Student: The target is osmotically inducible protein OsmC, from Actinomycetes.

Target sequence: MAEAYGVVVSAGSLRSSSDEAWRLPHRWTDEGVAVEAAFTGAHLLHLAAAGCVLNDVYREATRLGTALAGVRVSAQGGFDDEWASTGVTYVVEVDTGASSDEVARLLAVVDQVAEIPRAIRAGAPVTRTAEPGAQG

Starting minibinder: RRLVVEIETLAFDGRDYYIVFAYERQPDGSTRPYEPRVFPDEGALPDSGAFDAAVARVIRRQYQ

Predicted complex (target, then binder):
């Protein structure tokens, strides 16, 4: 069975009440964000995606004038036998009076602009800095 | 109201398109789907039967 390393980030009316959630200050909400995750590389990769999406939902909703009472984003993904990611999937839930068409447009923009999902899709390069004078 | 949203990407003729599925969560916990919406990454949607068929295939897969 493949483990999915799932995480949830939630805020506003949808903020998790779980006693095991991390509670962190949040730029867009006074009450803060709740994070349900384990501290492993796989979970943290998914948390970076989910957190980026959640924040971008608030930012883009402000730009579009869409009122949000709450947002929840979950993310997960598997790894193959060589520990390569087989993909990252995320789901957004919003609590809002806005129409489904307004929300769909908002979330399409978020999926397009969100920098962490974009970095994952592109396979952003990661390098370790070599020490000076390493040449022969 | 609570909307759950899923986004699928469709590659067609060298460009990306987003097919957005929205579901309204009911008080009893069940969900009811809205009609899917299609958005281009840039420009306009193709006006072609091949594109329409590709979109329909994604929608059918989603609702299996």
């Amino acid at each position: 069975m493949a483990e999915a390393y799932g995480v949830v980030v939630s805020a506003g009316s949808l903020r998790s009440s779980s006693d095991e959630a991390w509670r962190l200050p949040h730029r867009w909400t006074d009450e803060g964000v709740a994070v349900e995750a384990a501290f492993t590389g796989a979970h943290l990769l998914h948390l970076a995606a989910a957190g980026c999406v959640l924040n971008d939902v608030y930012r883009e909703a402000t730009r579009l004038g869409t009122a949000l009472a709450g947002v929840r984003v979950s993310a997960q993904g598997g790894f193959d036998d060589e520990w390569a990611s087989t993909g990252v999937t995320y789901v957004v839930e919003v609590d809002t009076g806005a129409s489904s068409d307004e929300v769909a447009r908002l979330l399409a923009v978020v999926d397009q602009v969100a920098e962490i999902p974009r970095a994952i899709r592109a396979g952003a390069p990661v390098t370790r800095t070599a020490e000076p004078g390493a040449q022969g | 109201r609570r909307l759950v949203v899923e986004i699928e990407t469709l590659a067609f003729d060298g460009r990306d398109y987003y097919i957005v599925f929205a579901y309204e969560r009911q008080p009893d916990g069940s969900t009811r789907p809205y009609e899917p919406r299609v958005f281009p990454d840039e420009g306009a949607l193709p006006d072609s039967g091949a594109f329409d068929a590709a979109v329909a295939r994604v929608i059918r897969r989603q609702y299996q």

All structures and binding outcomes here are computed predictions, with no measurements behind them.

Does Val5Arg strengthen the binder's hold on the target?

Tutor: No, predicted binding gets far weaker. Val5, in the binder's first strand, pairs its backbone with target Val92 and rests against target Leu107. With arginine, no reliable bound arrangement emerges, probably because a long, charged side chain suits this hydrophobic spot poorly.

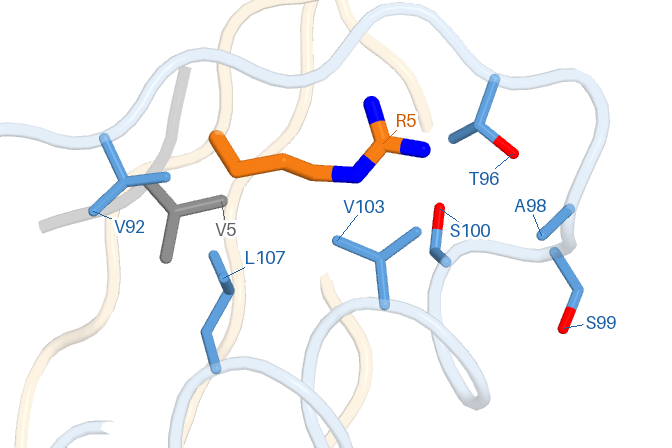
Val5Arg near target Val92, Val103 and Leu107, with the old side chain gray, the new one orange and target residues blue. The close-ups each come from a single predicted structure, whose polar contacts are dashed; the discussion ignores those that don't recur across predictions.

Student: Does the Asp41Val mutant lose affinity?

Tutor: No, it gains predicted affinity and becomes the parent, the design that further replacements build on. This binder loop residue hydrogen-bonds to target Gln112 as aspartate, and does so through its backbone as valine. Binder Tyr18 also gains a hydrogen bond to target Asp111. Removing a negative charge near that acidic residue may help.

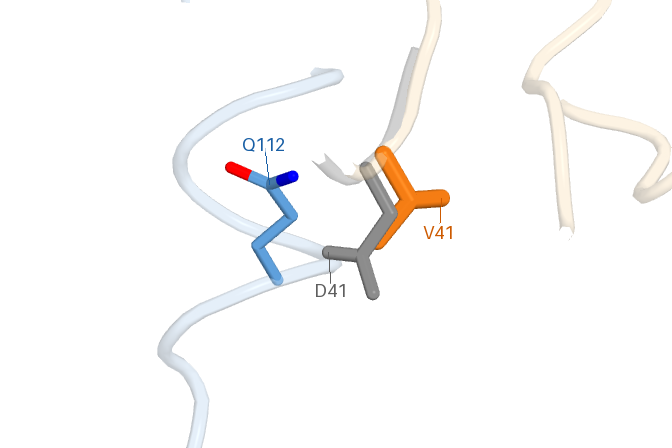
Asp41Val beside target Gln112.

Student: Can you tell me whether Val5Trp damages the interface?

Tutor: Yes, binding is predicted to suffer greatly. The model can no longer place the binder with confidence. Tryptophan is hydrophobic yet fares like arginine, which suggests that room is limited beside target Val92 and Leu107.

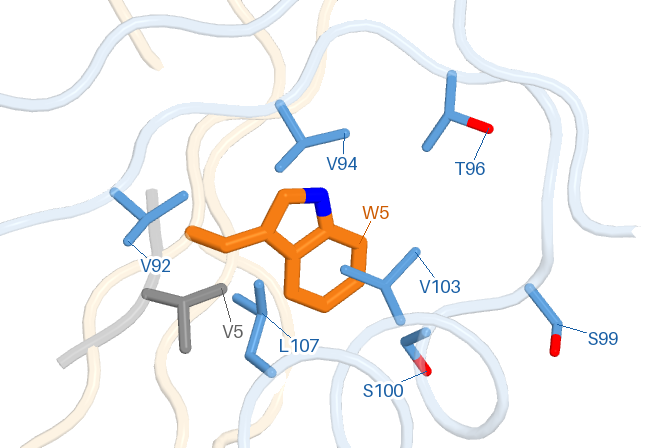
Val5Trp near target Val92, Val94, Val103 and Leu107.

Student: Does Arg1Leu compromise binding relative to the parent?

Tutor: Yes, severely, in the prediction. Binder Arg1 pairs its backbone with target Thr96 and makes further hydrogen bonds nearby, including to target Asp95. The leucine mutant has no convincing docked position. Leucine could in principle keep the backbone bonds, so the contacts don't fully explain the loss.

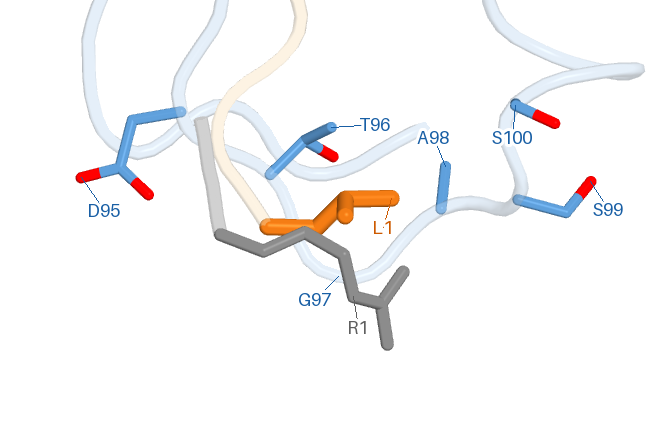
Arg1Leu beside the target stretch from Asp95 to Ser100.

Student: Would Arg2Asn be preferred over the parent?

Tutor: No, the parent is predicted to bind better. Binder Arg2 lies against target Leu14 and forms a salt bridge with target Glu93. The shorter, neutral asparagine still touches and hydrogen-bonds to Glu93, but loses the charge pairing and the Leu14 contact. Its low preference for strands may also matter.

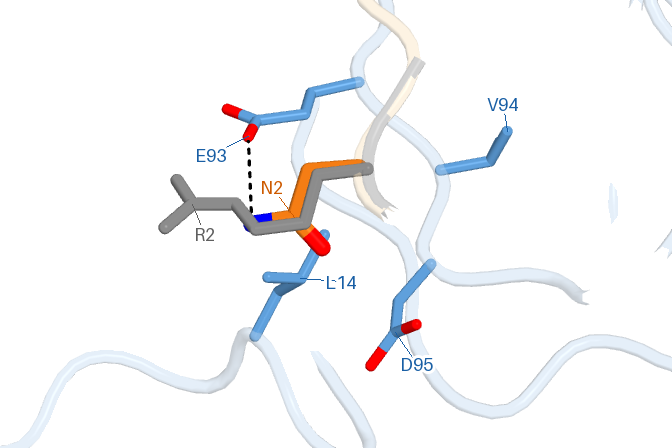
Arg2Asn with target Leu14, Glu93, Val94 and Asp95.

Student: Does Val20Leu show enhanced affinity over the parent?

Tutor: No, computed affinity is greatly diminished. Val20, in the binder's second strand, sits against Ala104 on the target helix. Leucine leaves no dependable complex, perhaps because its extra reach holds the binder's sheet away from that helix.

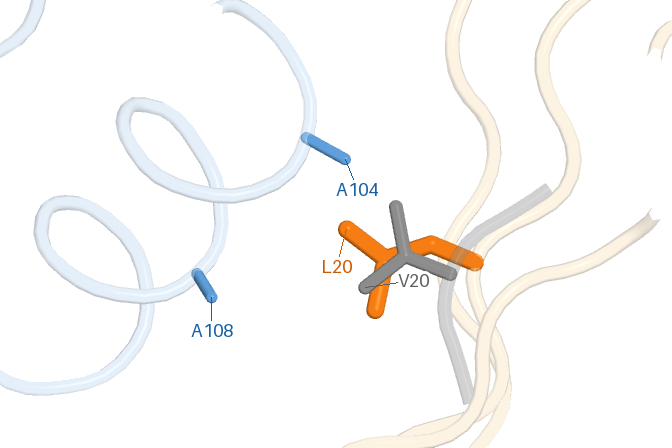
Val20Leu facing target Ala104 and Ala108.

Student: Does Tyr18Gln strengthen the binder's grip?

Tutor: Yes, it greatly strengthens predicted binding, and this mutant becomes the parent. Tyr18, also in the binder's second strand, touches target Asp111 and Gln112 and hydrogen-bonds to Asp111. Glutamine hydrogen-bonds to both and to the backbone of target Ala108, while nestling against Ala108 and Gln112. Binder Arg37 also gains contact with target Ala104. A flexible side chain may fit this helix better than a rigid ring.

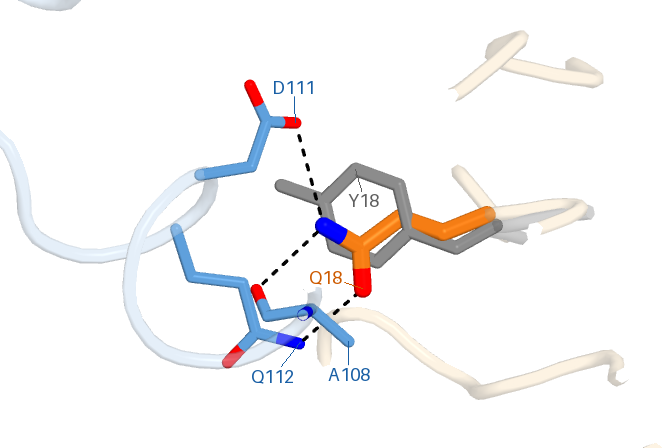
Tyr18Gln with target Ala108, Asp111 and Gln112.

Student: Does the Ala22Val mutant lose affinity?

Tutor: No, modelled affinity rises, and the replacement is carried forward. Alanine at this second-strand binder position makes no lasting target contact, whereas valine reaches target Ser100 and Ala104. Binder Leu3 loses its contact with Ser100, but valine plausibly fills a gap, and its branched shape suits a strand.

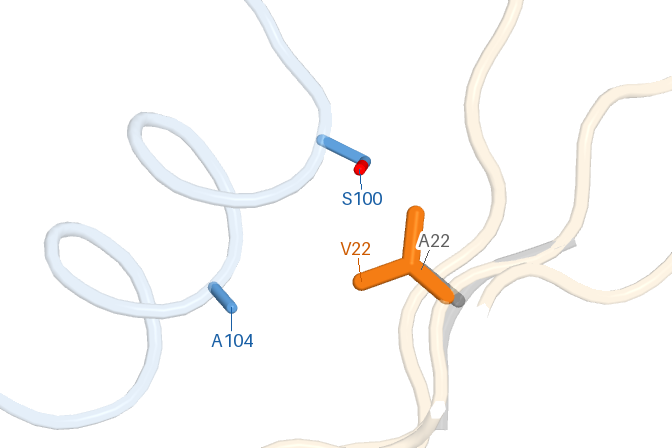
Ala22Val facing target Ser100 and Ala104.

Student: Can you tell me whether Arg1Met damages the interface?

Tutor: No, binding is expected to hold, and the parent stays. Methionine keeps the backbone pairing with target Thr96 but drops the hydrogen bonds to target Asp95 and Ala98, so these and the charge seem dispensable. An unbranched chain may fit better than leucine, although that replacement has a different parent.

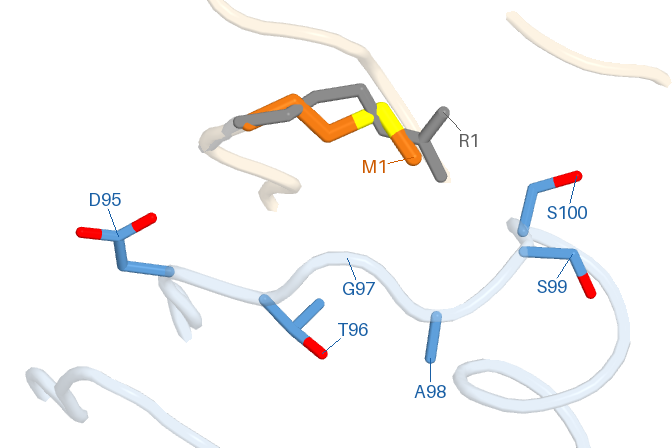
Arg1Met beside the target stretch from Asp95 to Ser100.

Student: Does Arg2Val compromise binding relative to the parent?

Tutor: No, it matches the parent in predicted binding, and binder Arg2 stays. Valine only grazes target Leu14 and Glu93 and makes no salt bridge. Losing that bridge is therefore unlikely to explain the asparagine result alone. Valine may compensate by favoring the strand shape.

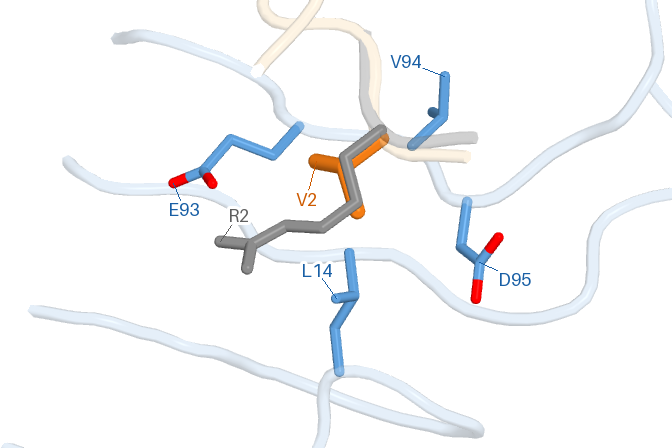
Arg2Val with target Leu14, Glu93, Val94 and Asp95.

Student: Would Pro40Leu be preferred for engaging the target?

Tutor: No, the parent binds far better in the model. Pro40, in the binder's fourth strand, only brushes target Gln112. Leucine makes no persistent target contact, although binder Val41 now leans on Gln112. These contacts don't explain the loss, but proline may help shape the adjoining loop.

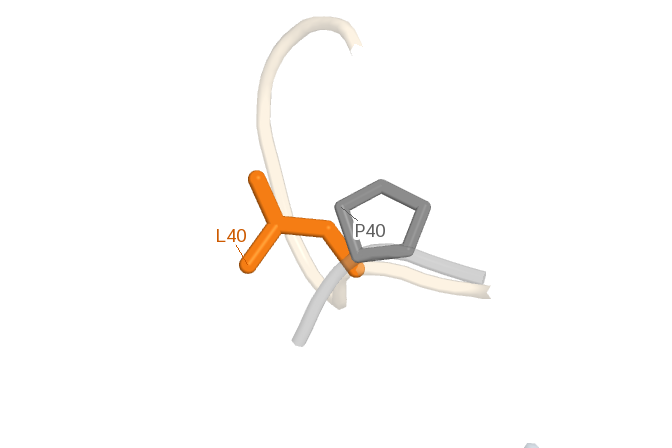
Pro40Leu, with no target residue near enough to be drawn.

Student: Does Gln18Leu show enhanced affinity over the parent?

Tutor: No, predicted affinity is comparable, so glutamine stays. Leucine lies against target Ala108, Asp111 and Gln112 without any of glutamine's hydrogen bonds. This suggests that fit matters more here than those particular bonds.

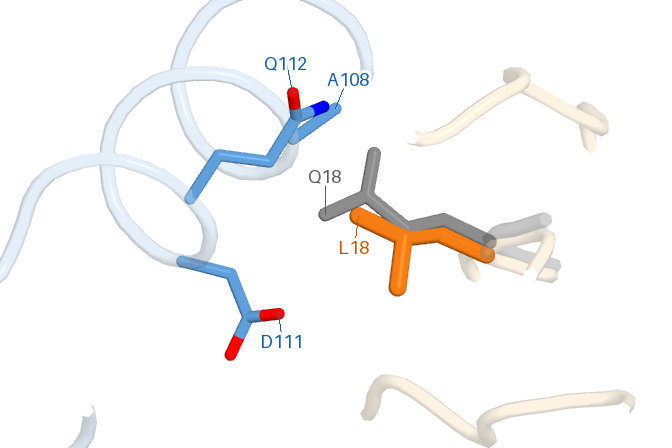
Gln18Leu with target Ala108, Asp111 and Gln112.

Student: Does Leu3Trp strengthen the binder's hold?

Tutor: No, computed binding stays roughly level, and leucine is retained. Both residues pair with the backbone of target Val94 and touch target Val103. Tryptophan adds packing against target Val94, Ser99 and Ser100, plus a hydrogen bond to the target's Ala98 backbone. However, binder Arg1 loses its bonds to target Asp95 and Ala98, and binder Arg2 its packing against target Glu93, so the changes may cancel.

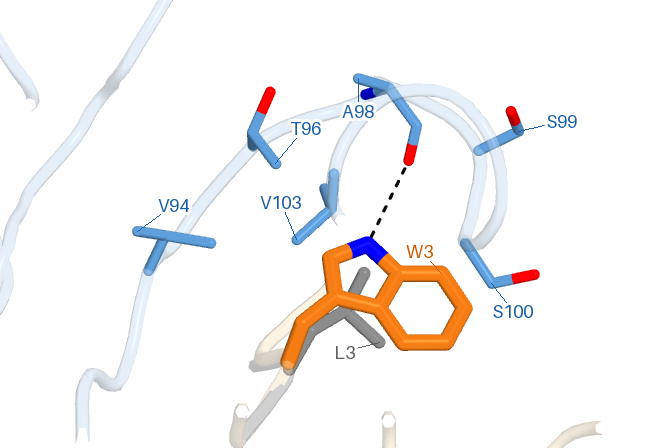
Leu3Trp among target Val94, Ala98, Ser99, Ser100 and Val103.

Student: Does the Phe39Tyr mutant lose affinity?

Tutor: No, predicted affinity is preserved, and the parent is unchanged. From the binder's fourth strand, either ring covers target Ala104, Arg105 and Ala108. Tyrosine adds a hydrogen bond to the Arg105 backbone without evident benefit, so the ring probably does the work.

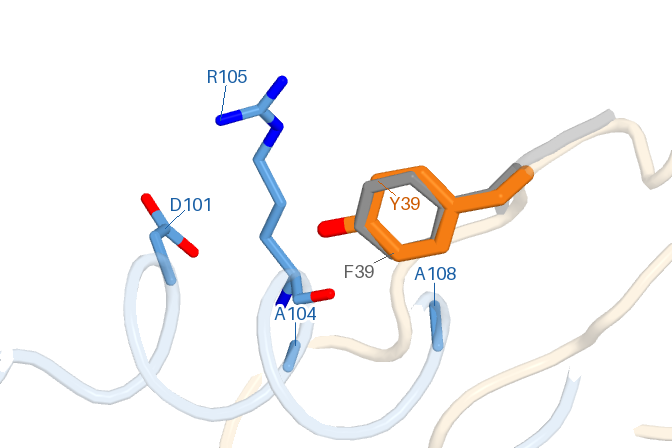
Phe39Tyr with target Asp101, Ala104, Arg105 and Ala108.

Student: Can you tell me whether Ile7His damages the interface?

Tutor: Yes, binding is expected to suffer, so isoleucine stays. Both side chains reach target Leu107 and Asp111 from the binder's first strand, so the contacts alone don't explain it. A polar ring may complement Leu107 less well than isoleucine's hydrocarbon does.

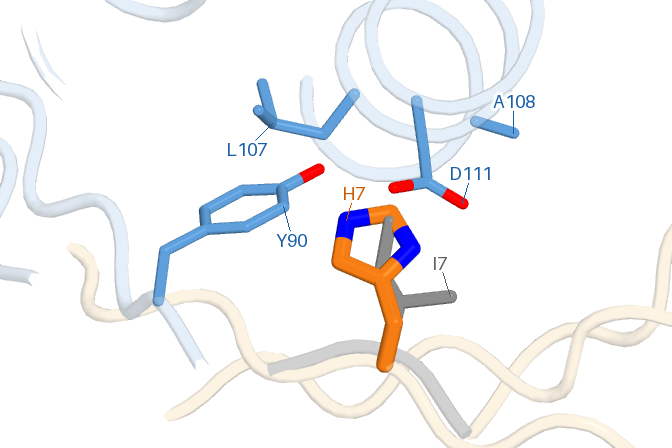
Ile7His near target Tyr90, Leu107, Ala108 and Asp111.

Student: Does Gln18Arg compromise binding relative to the parent?

Tutor: No, modelled binding matches the parent's, and glutamine remains. Arginine gives up the hydrogen bond to target Ala108, but still touches it, forms a salt bridge with target Asp111 and hydrogen-bonds to that residue's backbone. It also bonds to target Gln112, as the backbone of binder Val41 now does again. Repulsion from nearby target Arg121 may offset the gains.

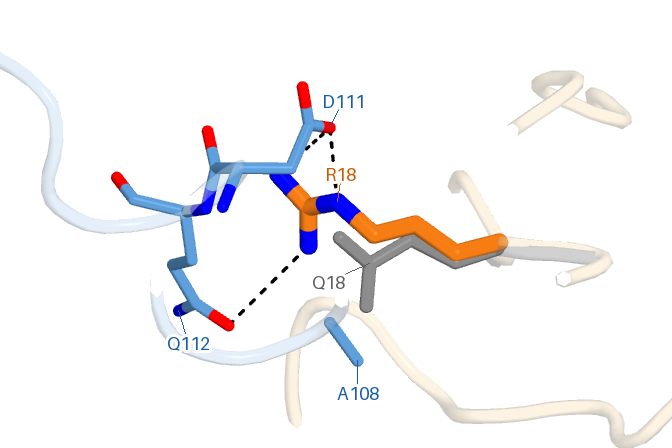
Gln18Arg with target Ala108, Asp111 and Gln112.

Student: Would Tyr34Leu be preferred over the parent?

Tutor: No, neither is predicted to bind better, so tyrosine stays. Tyr34, in a binder loop, rests on target Ser100, which leucine hardly reaches. Binder Leu3 takes over a Ser100 contact from binder Val22. Binder Arg2 gains contact with target Asp95, while binder Arg1 loses its bonds to target Asp95 and Ala98. This edge seems able to rearrange at little cost.

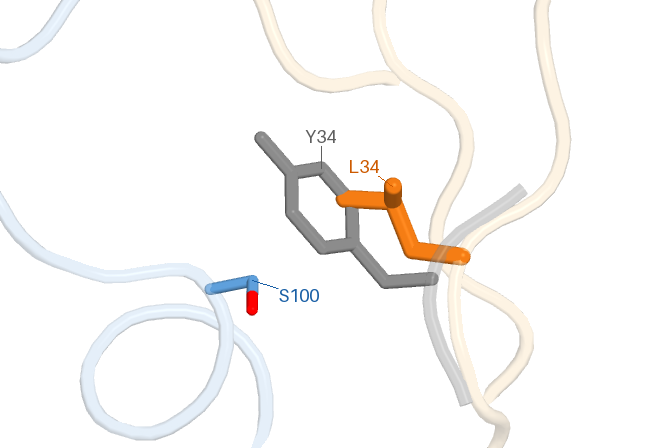
Tyr34Leu beside target Ser100.

Student: Which design ranks best overall?

Tutor: Tyr18Gln+Ala22Val+Asp41Val, which has a confidently modelled interface and far better predicted binding than the start.

Its sequence is: RRLVVEIETLAFDGRDYQIVFVYERQPDGSTRPYEPRVFPVEGALPDSGAFDAAVARVIRRQYQ

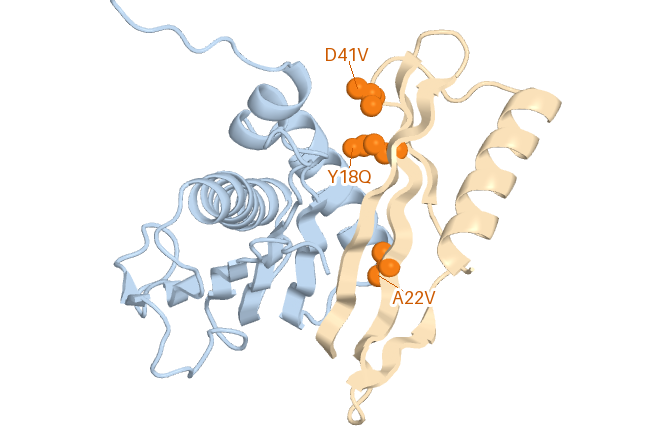
The final complex, with the target pale blue, the binder pale orange and the Tyr18Gln+Ala22Val+Asp41Val side chains as orange spheres.

Student: What does this target want from a binder?

Tutor: The predictions favor a first strand whose residues 1, 3 and 5 pair with the backbones of target Thr96, Val94 and Val92. Against the target helix, they favor compact, branched hydrophobic residues, namely binder Val5, Ile7, Val20 and Val22, alongside either phenylalanine or tyrosine at 39. Binder position 18 does best with a nonaromatic side chain (glutamine, leucine or arginine) against target Ala108, Asp111 and Gln112, and valine is preferred to aspartate at binder position 41.

Elsewhere in the binder, position 1 accepts arginine or methionine, 2 arginine or valine, 3 leucine or tryptophan, and 34 tyrosine or leucine. The predictions disfavor larger side chains at 5 and 20, leucine at 1 or in place of Pro40, asparagine at 2 and histidine at 7. Added contacts alone do not reliably improve predicted binding.